Shaping a minibinder for glutaredoxin-S14

The target is chloroplastic monothiol glutaredoxin-S14 from Arabidopsis thaliana. The site spans helices, strands and loops, with hydrophobic side chains lying among charged, mostly acidic ones.

Target sequence: ASALTPQLKDTLEKLVNSEKVVLFMKGTRDFPMCGFSNTVVQILKNLNVPFEDVNILENEMLRQGLKEYSNWPTFPQLYIGGEFFGGCDITLEAFKTGELQEEVEKAMCS

Starting binder, 63 residues: NEKEEKVEEIIKRKEKYFIRKAKKLIKLSKKRGMSLEFLKILIEIAFINAMHQMMDEIEEVLQ

The predicted pose of the binder on its target:
């Protein structure tokens, strides 16, 4: 059975739209539990981006539901302006090109 | 009966589980200064999770 019930889907929509930047990760910003999650945390800190982190290891239903919600199979998962932006590799590439800063600035001004 | 007693025990255990998770989220929110909207939604997700676990366990008992 699908972990992404209509109830969870509605709640996730509210969650990703409640803050400008939301990071779903393994661990927390102060204690990342995988290198990929740590990389995205460090990028966001380097850019001084305000964000909320959500530790998906605390809730297996959330972990599986997010894979369906984003159509992306791994973590971290970064949401900007309520839209799925990408995982670690996409975020890192966007950081290198300056695209990440532009996307965050757009979300902050809306 | 025995099935009813098992269901009552599952409900009590999952209520305790949810309360523990909610208290943990509140403590984190105080430490980090989460918006009340964000905290409320995280608590809602914890509730949904506990309810799903509860219903799955109850279904196994009633099979």
């Amino acid at each position: 059975a699908s972990a992404l019930t209509p109830q969870l889907k509605d709640t996730l929509e509210k969650l990703v739209n409640s803050e400008k930047v939301v990071l779903f990760m393994k661990g927390t910003r102060d204690f990342p539990m995988c290198g990929f999650s740590n990389t995205v945390v460090q990028i966001l800190k380097n850019l001084n981006v305000p964000f909320e982190d959500v530790n998906i290891l605390e809730n297996e239903m959330l972990r599986q539901g997010l894979k369906e919600y984003s159509n992306w199979p791994t973590f971290p998962q970064l949401y900007i302006g309520g839209e799925f932006f990408g995982g670690c590799d996409i975020t890192l590439e966007a950081f290198k090109t300056g695209e990440l800063q532009e996307e965050v600035e757009k979300a902050m001004c809306s | 009966n025995e099935k009813e007693e098992k269901v009552e025990e599952i409900i009590k255990r999952k209520e305790k589980y949810f309360i523990r998770k909610a208290k943990k989220l509140i403590k984190l929110s105080k430490k980090r200064g989460m918006s009340l909207e964000f905290l409320k939604i995280l608590i809602e997700i914890a509730f949904i999770n506990a309810m799903h676990q509860m219903m799955d366990e109850i279904e196994e008992v009633l099979q």

The binder's second helix lies against target T11, L15, M61 and L62, while its first helix reaches target E52, D53 and E58. All structures and binding effects here are model predictions, not experimental findings. Each step modifies the current lead, the best design so far.

Problem: What happens when the starting binder receives R32->Q in helix 1, with E37->H and E44->W in helix 2?

Solution: The combination is predicted to be severely damaging, and the starting design stays. Binder R32 forms salt bridges with target E52 and D53, E37 rests on target S18, and E44 hydrogen-bonds to target T11 and pairs with its K14. The variant cannot be placed reliably. Losing the charge pairs may be responsible, but no substitution is tested alone.

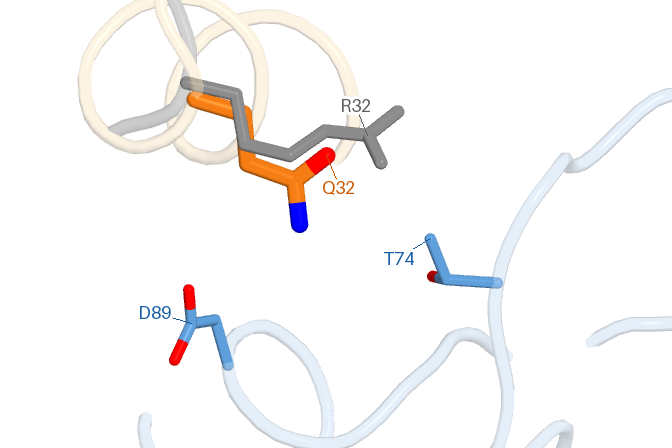
R32->Q with target T74 and D89, the old binder overlaid on the new pose, showing the old side chain in gray, the new in orange and target residues in blue. In every panel, a dashed line is a polar contact in that particular model; only those that persist from model to model count as bonds in the text.

Problem: How does helix 2 respond to E37->R with F38->W?

Solution: This pair comes out far behind in the prediction and is dropped. Besides the contact of binder E37 with target S18, the starting design has F38 nestled among target L15, E19, V22, E52 and V54. No trustworthy pose emerges afterward. Tryptophan may be too bulky there, although the charge reversal could also contribute.

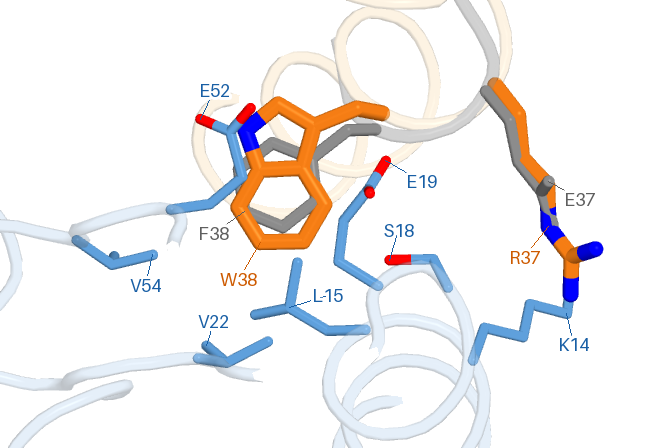
F38->W and E37->R with target L15, S18, E19, V22, E52 and V54.

Problem: What does H52->W, farther along helix 2, do?

Solution: It brings a slight predicted gain and gives a new current lead. Histidine touches target M61, whereas tryptophan reaches both M61 and A3. The broader ring probably covers more nonpolar surface, though elsewhere binder F38 loses contact with target V22.

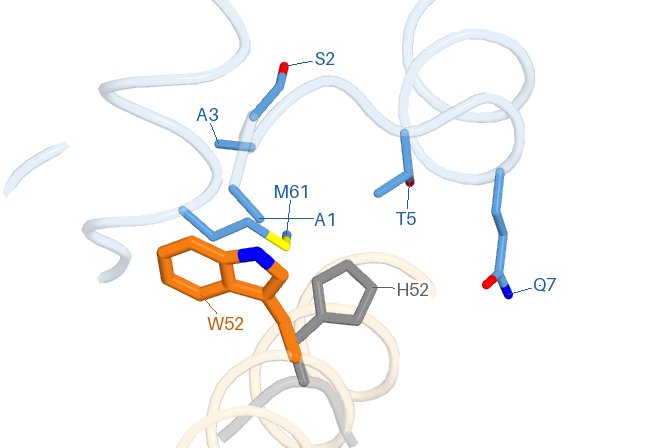
H52->W with target A3, Q7 and M61.

Problem: How does E37->N in helix 2 compare with the current lead?

Solution: It is predicted to be tolerated, with no real change, and is not kept. Glutamate lies against target S18, which the shorter asparagine only grazes. That contact seems to matter little.

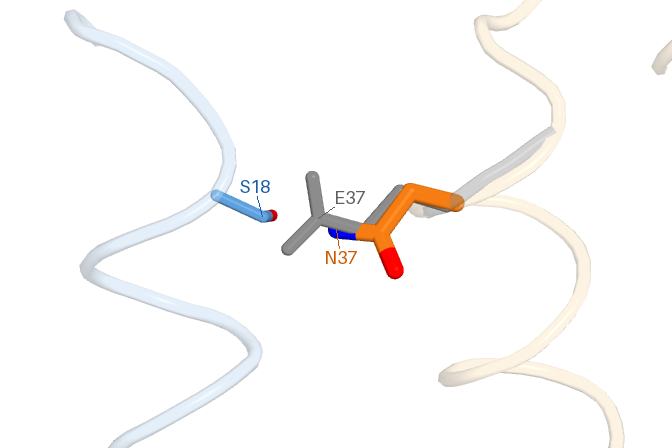
E37->N with target S18.

Problem: What follows from K21->H in helix 1?

Solution: The prediction is essentially level, so lysine stays. Its salt bridge with target E58 gives way to histidine packing against the same residue. Elsewhere, binder K31 gains a salt bridge with target D30 and binder I48 leaves target T11, so gains and losses may cancel.

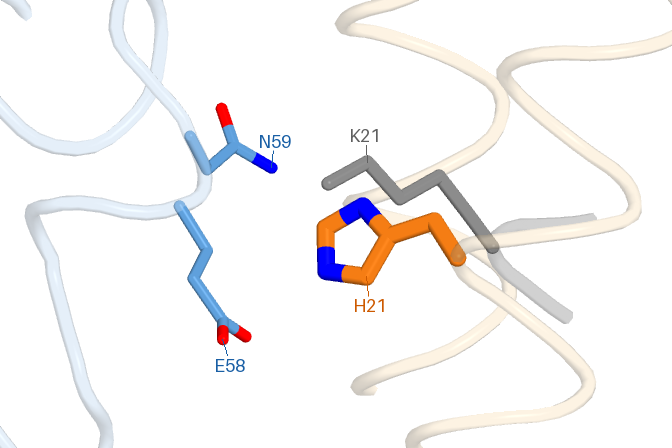
K21->H with target E58 and N59.

Problem: Do the isomer swaps I41->L and I45->L matter in the middle of helix 2?

Solution: The pair is favored by the calculation and carried forward. Binder position 41 still touches target K14 and L15. Position 45 keeps target T11 and L62, gives up L15 and adds a backbone hydrogen bond to N59. Binder N49 gains a hydrogen bond to the target M61 backbone, while binder E44 loses its salt bridge. Leucine branches farther from the backbone and may let the helix settle differently, but the credit cannot be divided.

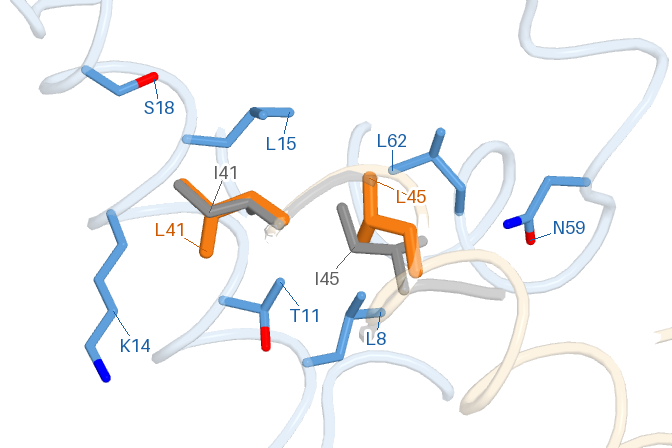
I41->L and I45->L with target T11, K14, L15, N59 and L62.

Problem: What about M34->N in the binder's loop, together with F38->H in helix 2?

Solution: A large predicted loss results, and neither is kept. In the current lead, M34 merely brushes target E52, while F38 presses against target L15, E19, E52 and V54. The variant's placement is uncertain. A smaller, more polar ring plausibly suits the leucine and valine poorly, though the loop substitution may share the blame.

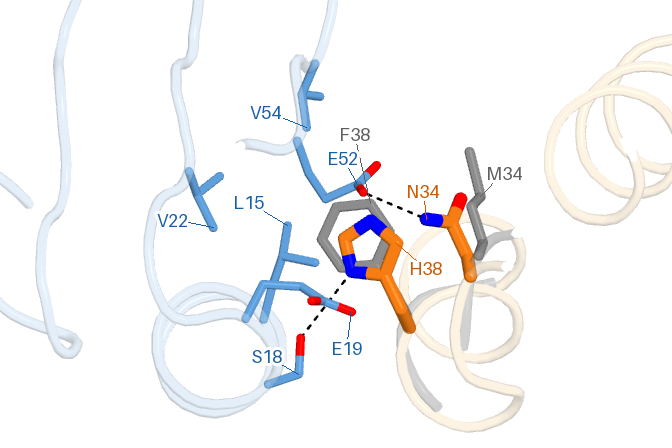
F38->H and M34->N with target L15, E19, E52 and V54.

Problem: How do R20->K and L25->N in helix 1 fare alongside E37->R in helix 2?

Solution: They come out slightly ahead in the prediction, and all three enter the current lead. Positions 20 and 25 have no persistent target contact before or after. Arginine rests on target S18 as glutamate does, and binder L42 loses target L15. These contacts do not explain the gain. Since arginine is acceptable here, F38->W becomes the likelier culprit in the second step.

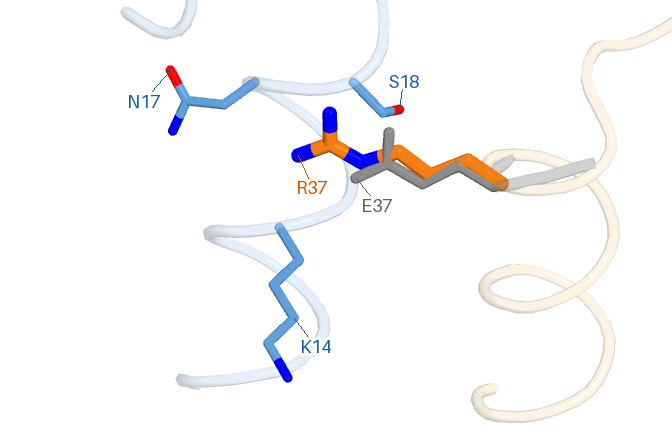
E37->R with target K14, N17 and S18.

Problem: What is the effect of N49->W in helix 2?

Solution: It is slightly disfavored by the calculation and set aside. Asparagine touches target N59 and M61 and hydrogen-bonds to the M61 backbone. Tryptophan spreads over target N59, E60 and M61 and bonds to the E58 backbone instead. Binder Y17 and L45 lose their hydrogen bonds to this stretch, which may offset the added packing.

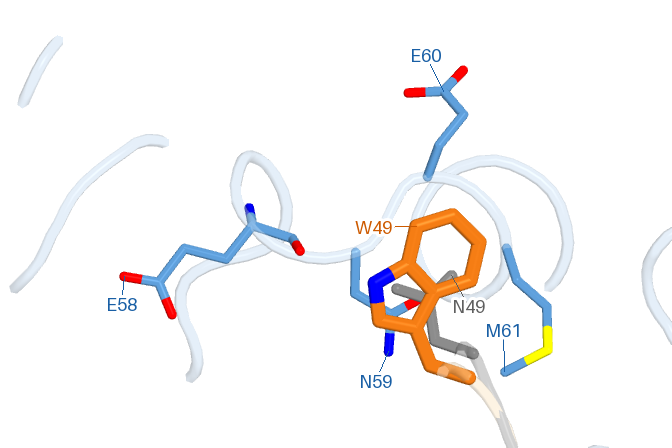
N49->W with target E58, N59, E60 and M61.

Problem: And N49->Q at the same position?

Solution: It comes out plainly behind in the prediction, so asparagine remains. Glutamine retains the contacts of asparagine and adds hydrogen bonds to target N59 and the E60 backbone. The contacts alone do not account for the loss. Perhaps the compact asparagine fits with less strain than either replacement.

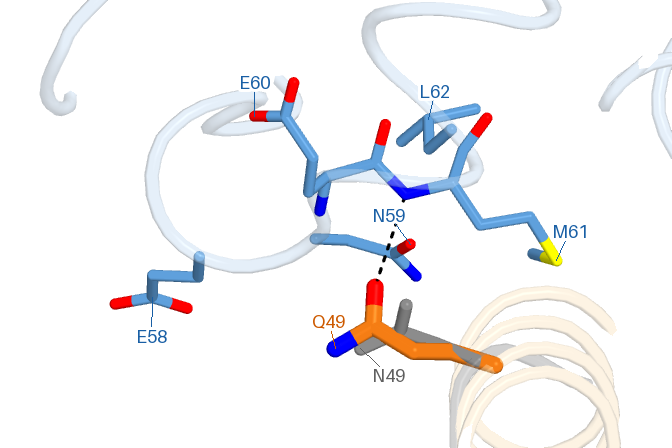
N49->Q with target N59, E60 and M61.

Problem: What do the neighboring helix 2 substitutions F47->Y and I48->L do?

Solution: Together they are predicted to be advantageous, and both are adopted. Neither ring at position 47 makes lasting contact with the target. Position 48 keeps target Q7 and M61 but trades T11 for L8, and binder W52 again reaches target A3. A more hydrophobic partner for position 48 could explain the gain, although an indirect contribution from tyrosine remains possible.

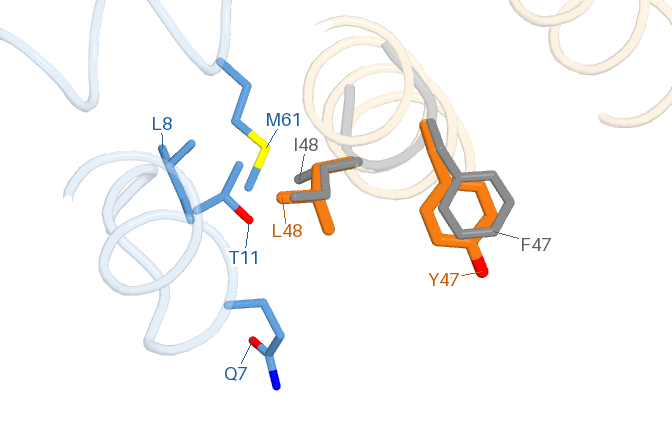
I48->L and F47->Y with target Q7, L8, T11 and M61.

Problem: Where does R32->W in helix 1, combined with F38->T in helix 2, leave the design?

Solution: The calculation disfavors it, and the current lead stands. Tryptophan lies against target R29 and D30, removing a like-charge encounter with R29 but also the salt bridge to D53. Threonine hydrogen-bonds to target E19 and still touches E52, but does not reach L15. Binder S35 loses its bond to target E19, and binder L42 shifts from target V54 to L15. Either the lost charge pair or the lost phenyl ring could be the cost.

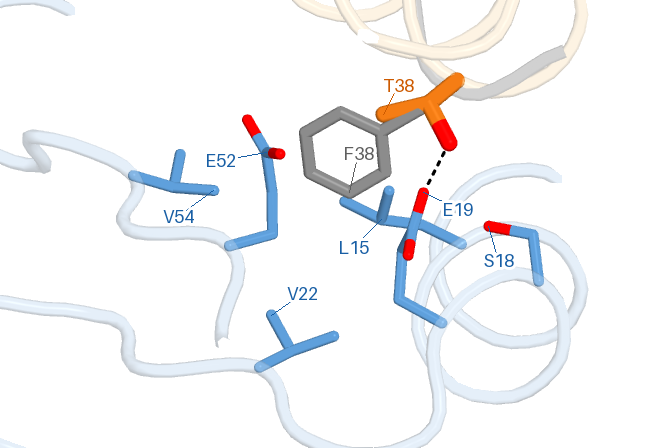
F38->T with target L15, E19, E52 and V54.

Problem: How does K21->M in helix 1 turn out?

Solution: It yields a predicted gain and joins the current lead. Methionine lies along target E58 in place of the salt bridge, and binder R32 recovers its pairing with target E52. Histidine also packs there, without benefit in an earlier design, so a flexible nonpolar chain may fit the glutamate's carbon atoms better.

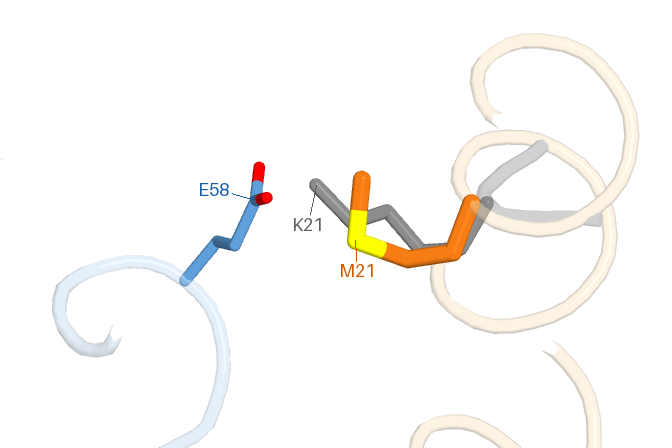
K21->M with target E58.

Problem: What comes of Y17->H in helix 1 with E44->S in helix 2?

Solution: The pair is predicted to be tolerated, about even with the current lead, and is not adopted. Tyrosine hydrogen-bonds to the target E58 backbone and glutamate to target T11, while their shorter replacements hardly reach those partners. New interactions, binder R32 with target D30 and binder R37 with the target S18 backbone, may compensate.

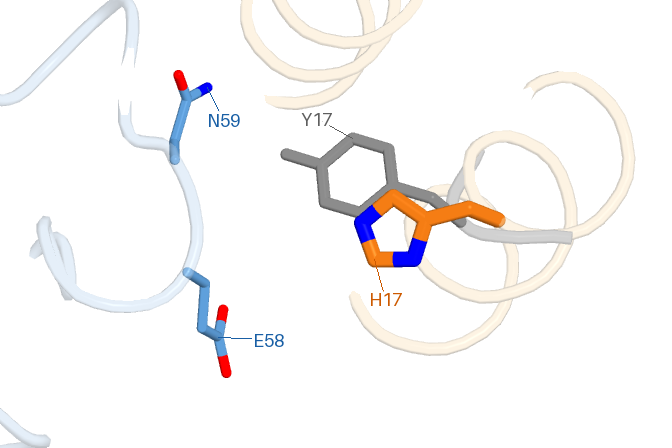
Y17->H with target E58 and N59.

Problem: What results from S35->K in the loop with L45->Q in helix 2?

Solution: The calculation strongly disfavors the pair, and it is discarded. Binder S35 hydrogen-bonds to target E19, and binder L45 sits against target T11 and L62. The variant has no dependable pose to compare. Burying a polar amide at position 45 may be costly, but so may losing the serine's bond.

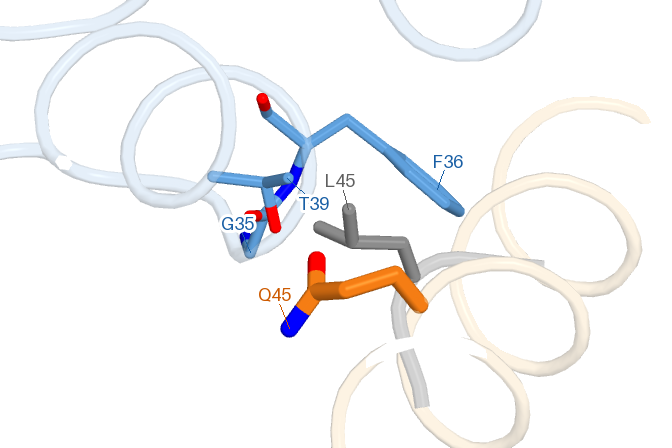
L45->Q with target G35, F36 and T39, the old binder overlaid on the new pose.

The best design overall carries R20->K, K21->M, L25->N, E37->R, I41->L, I45->L, F47->Y, I48->L and H52->W. It comes out far ahead of the start in the prediction, with a confidently modelled interface.

Final sequence: NEKEEKVEEIIKRKEKYFIKMAKKNIKLSKKRGMSLRFLKLLIELAYLNAMWQMMDEIEEVLQ

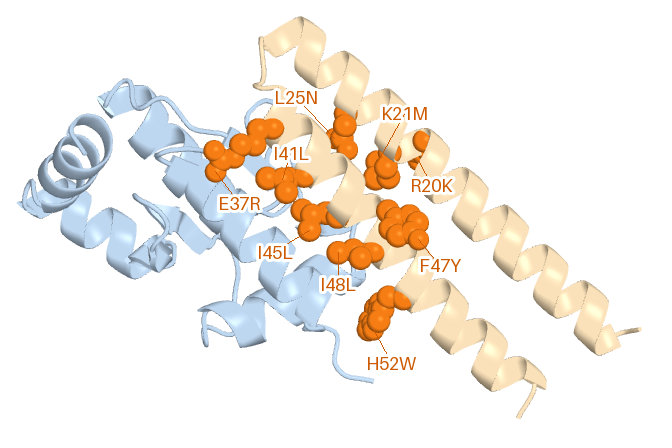
The final complex, with the target pale blue, the binder pale orange and side chains that differ from the start as orange spheres.

For this target, the predictions favor a hydrophobic face on binder helix 2: phenylalanine at 38 against target L15, leucines at 41, 42, 45 and 48 covering target L15, V54, L62 and L8, and tryptophan at 52 over target A3 and M61. Beside that face, they prefer asparagine at binder position 49, bonded to the target M61 backbone, and methionine at 21 against target E58. The favored design also keeps R32 paired with target E52 and D53, K24 with target E58, and S35 bonded to target E19.

Binder position 37 accepts varied polar side chains, and 17 and 44 tolerate being shortened together. The predictions argue against tryptophan or glutamine at 49. They also suggest avoiding replacement of F38, removal of the charge at 32, lysine at 35 and a polar residue at 45, though those warnings rest only on combined substitutions.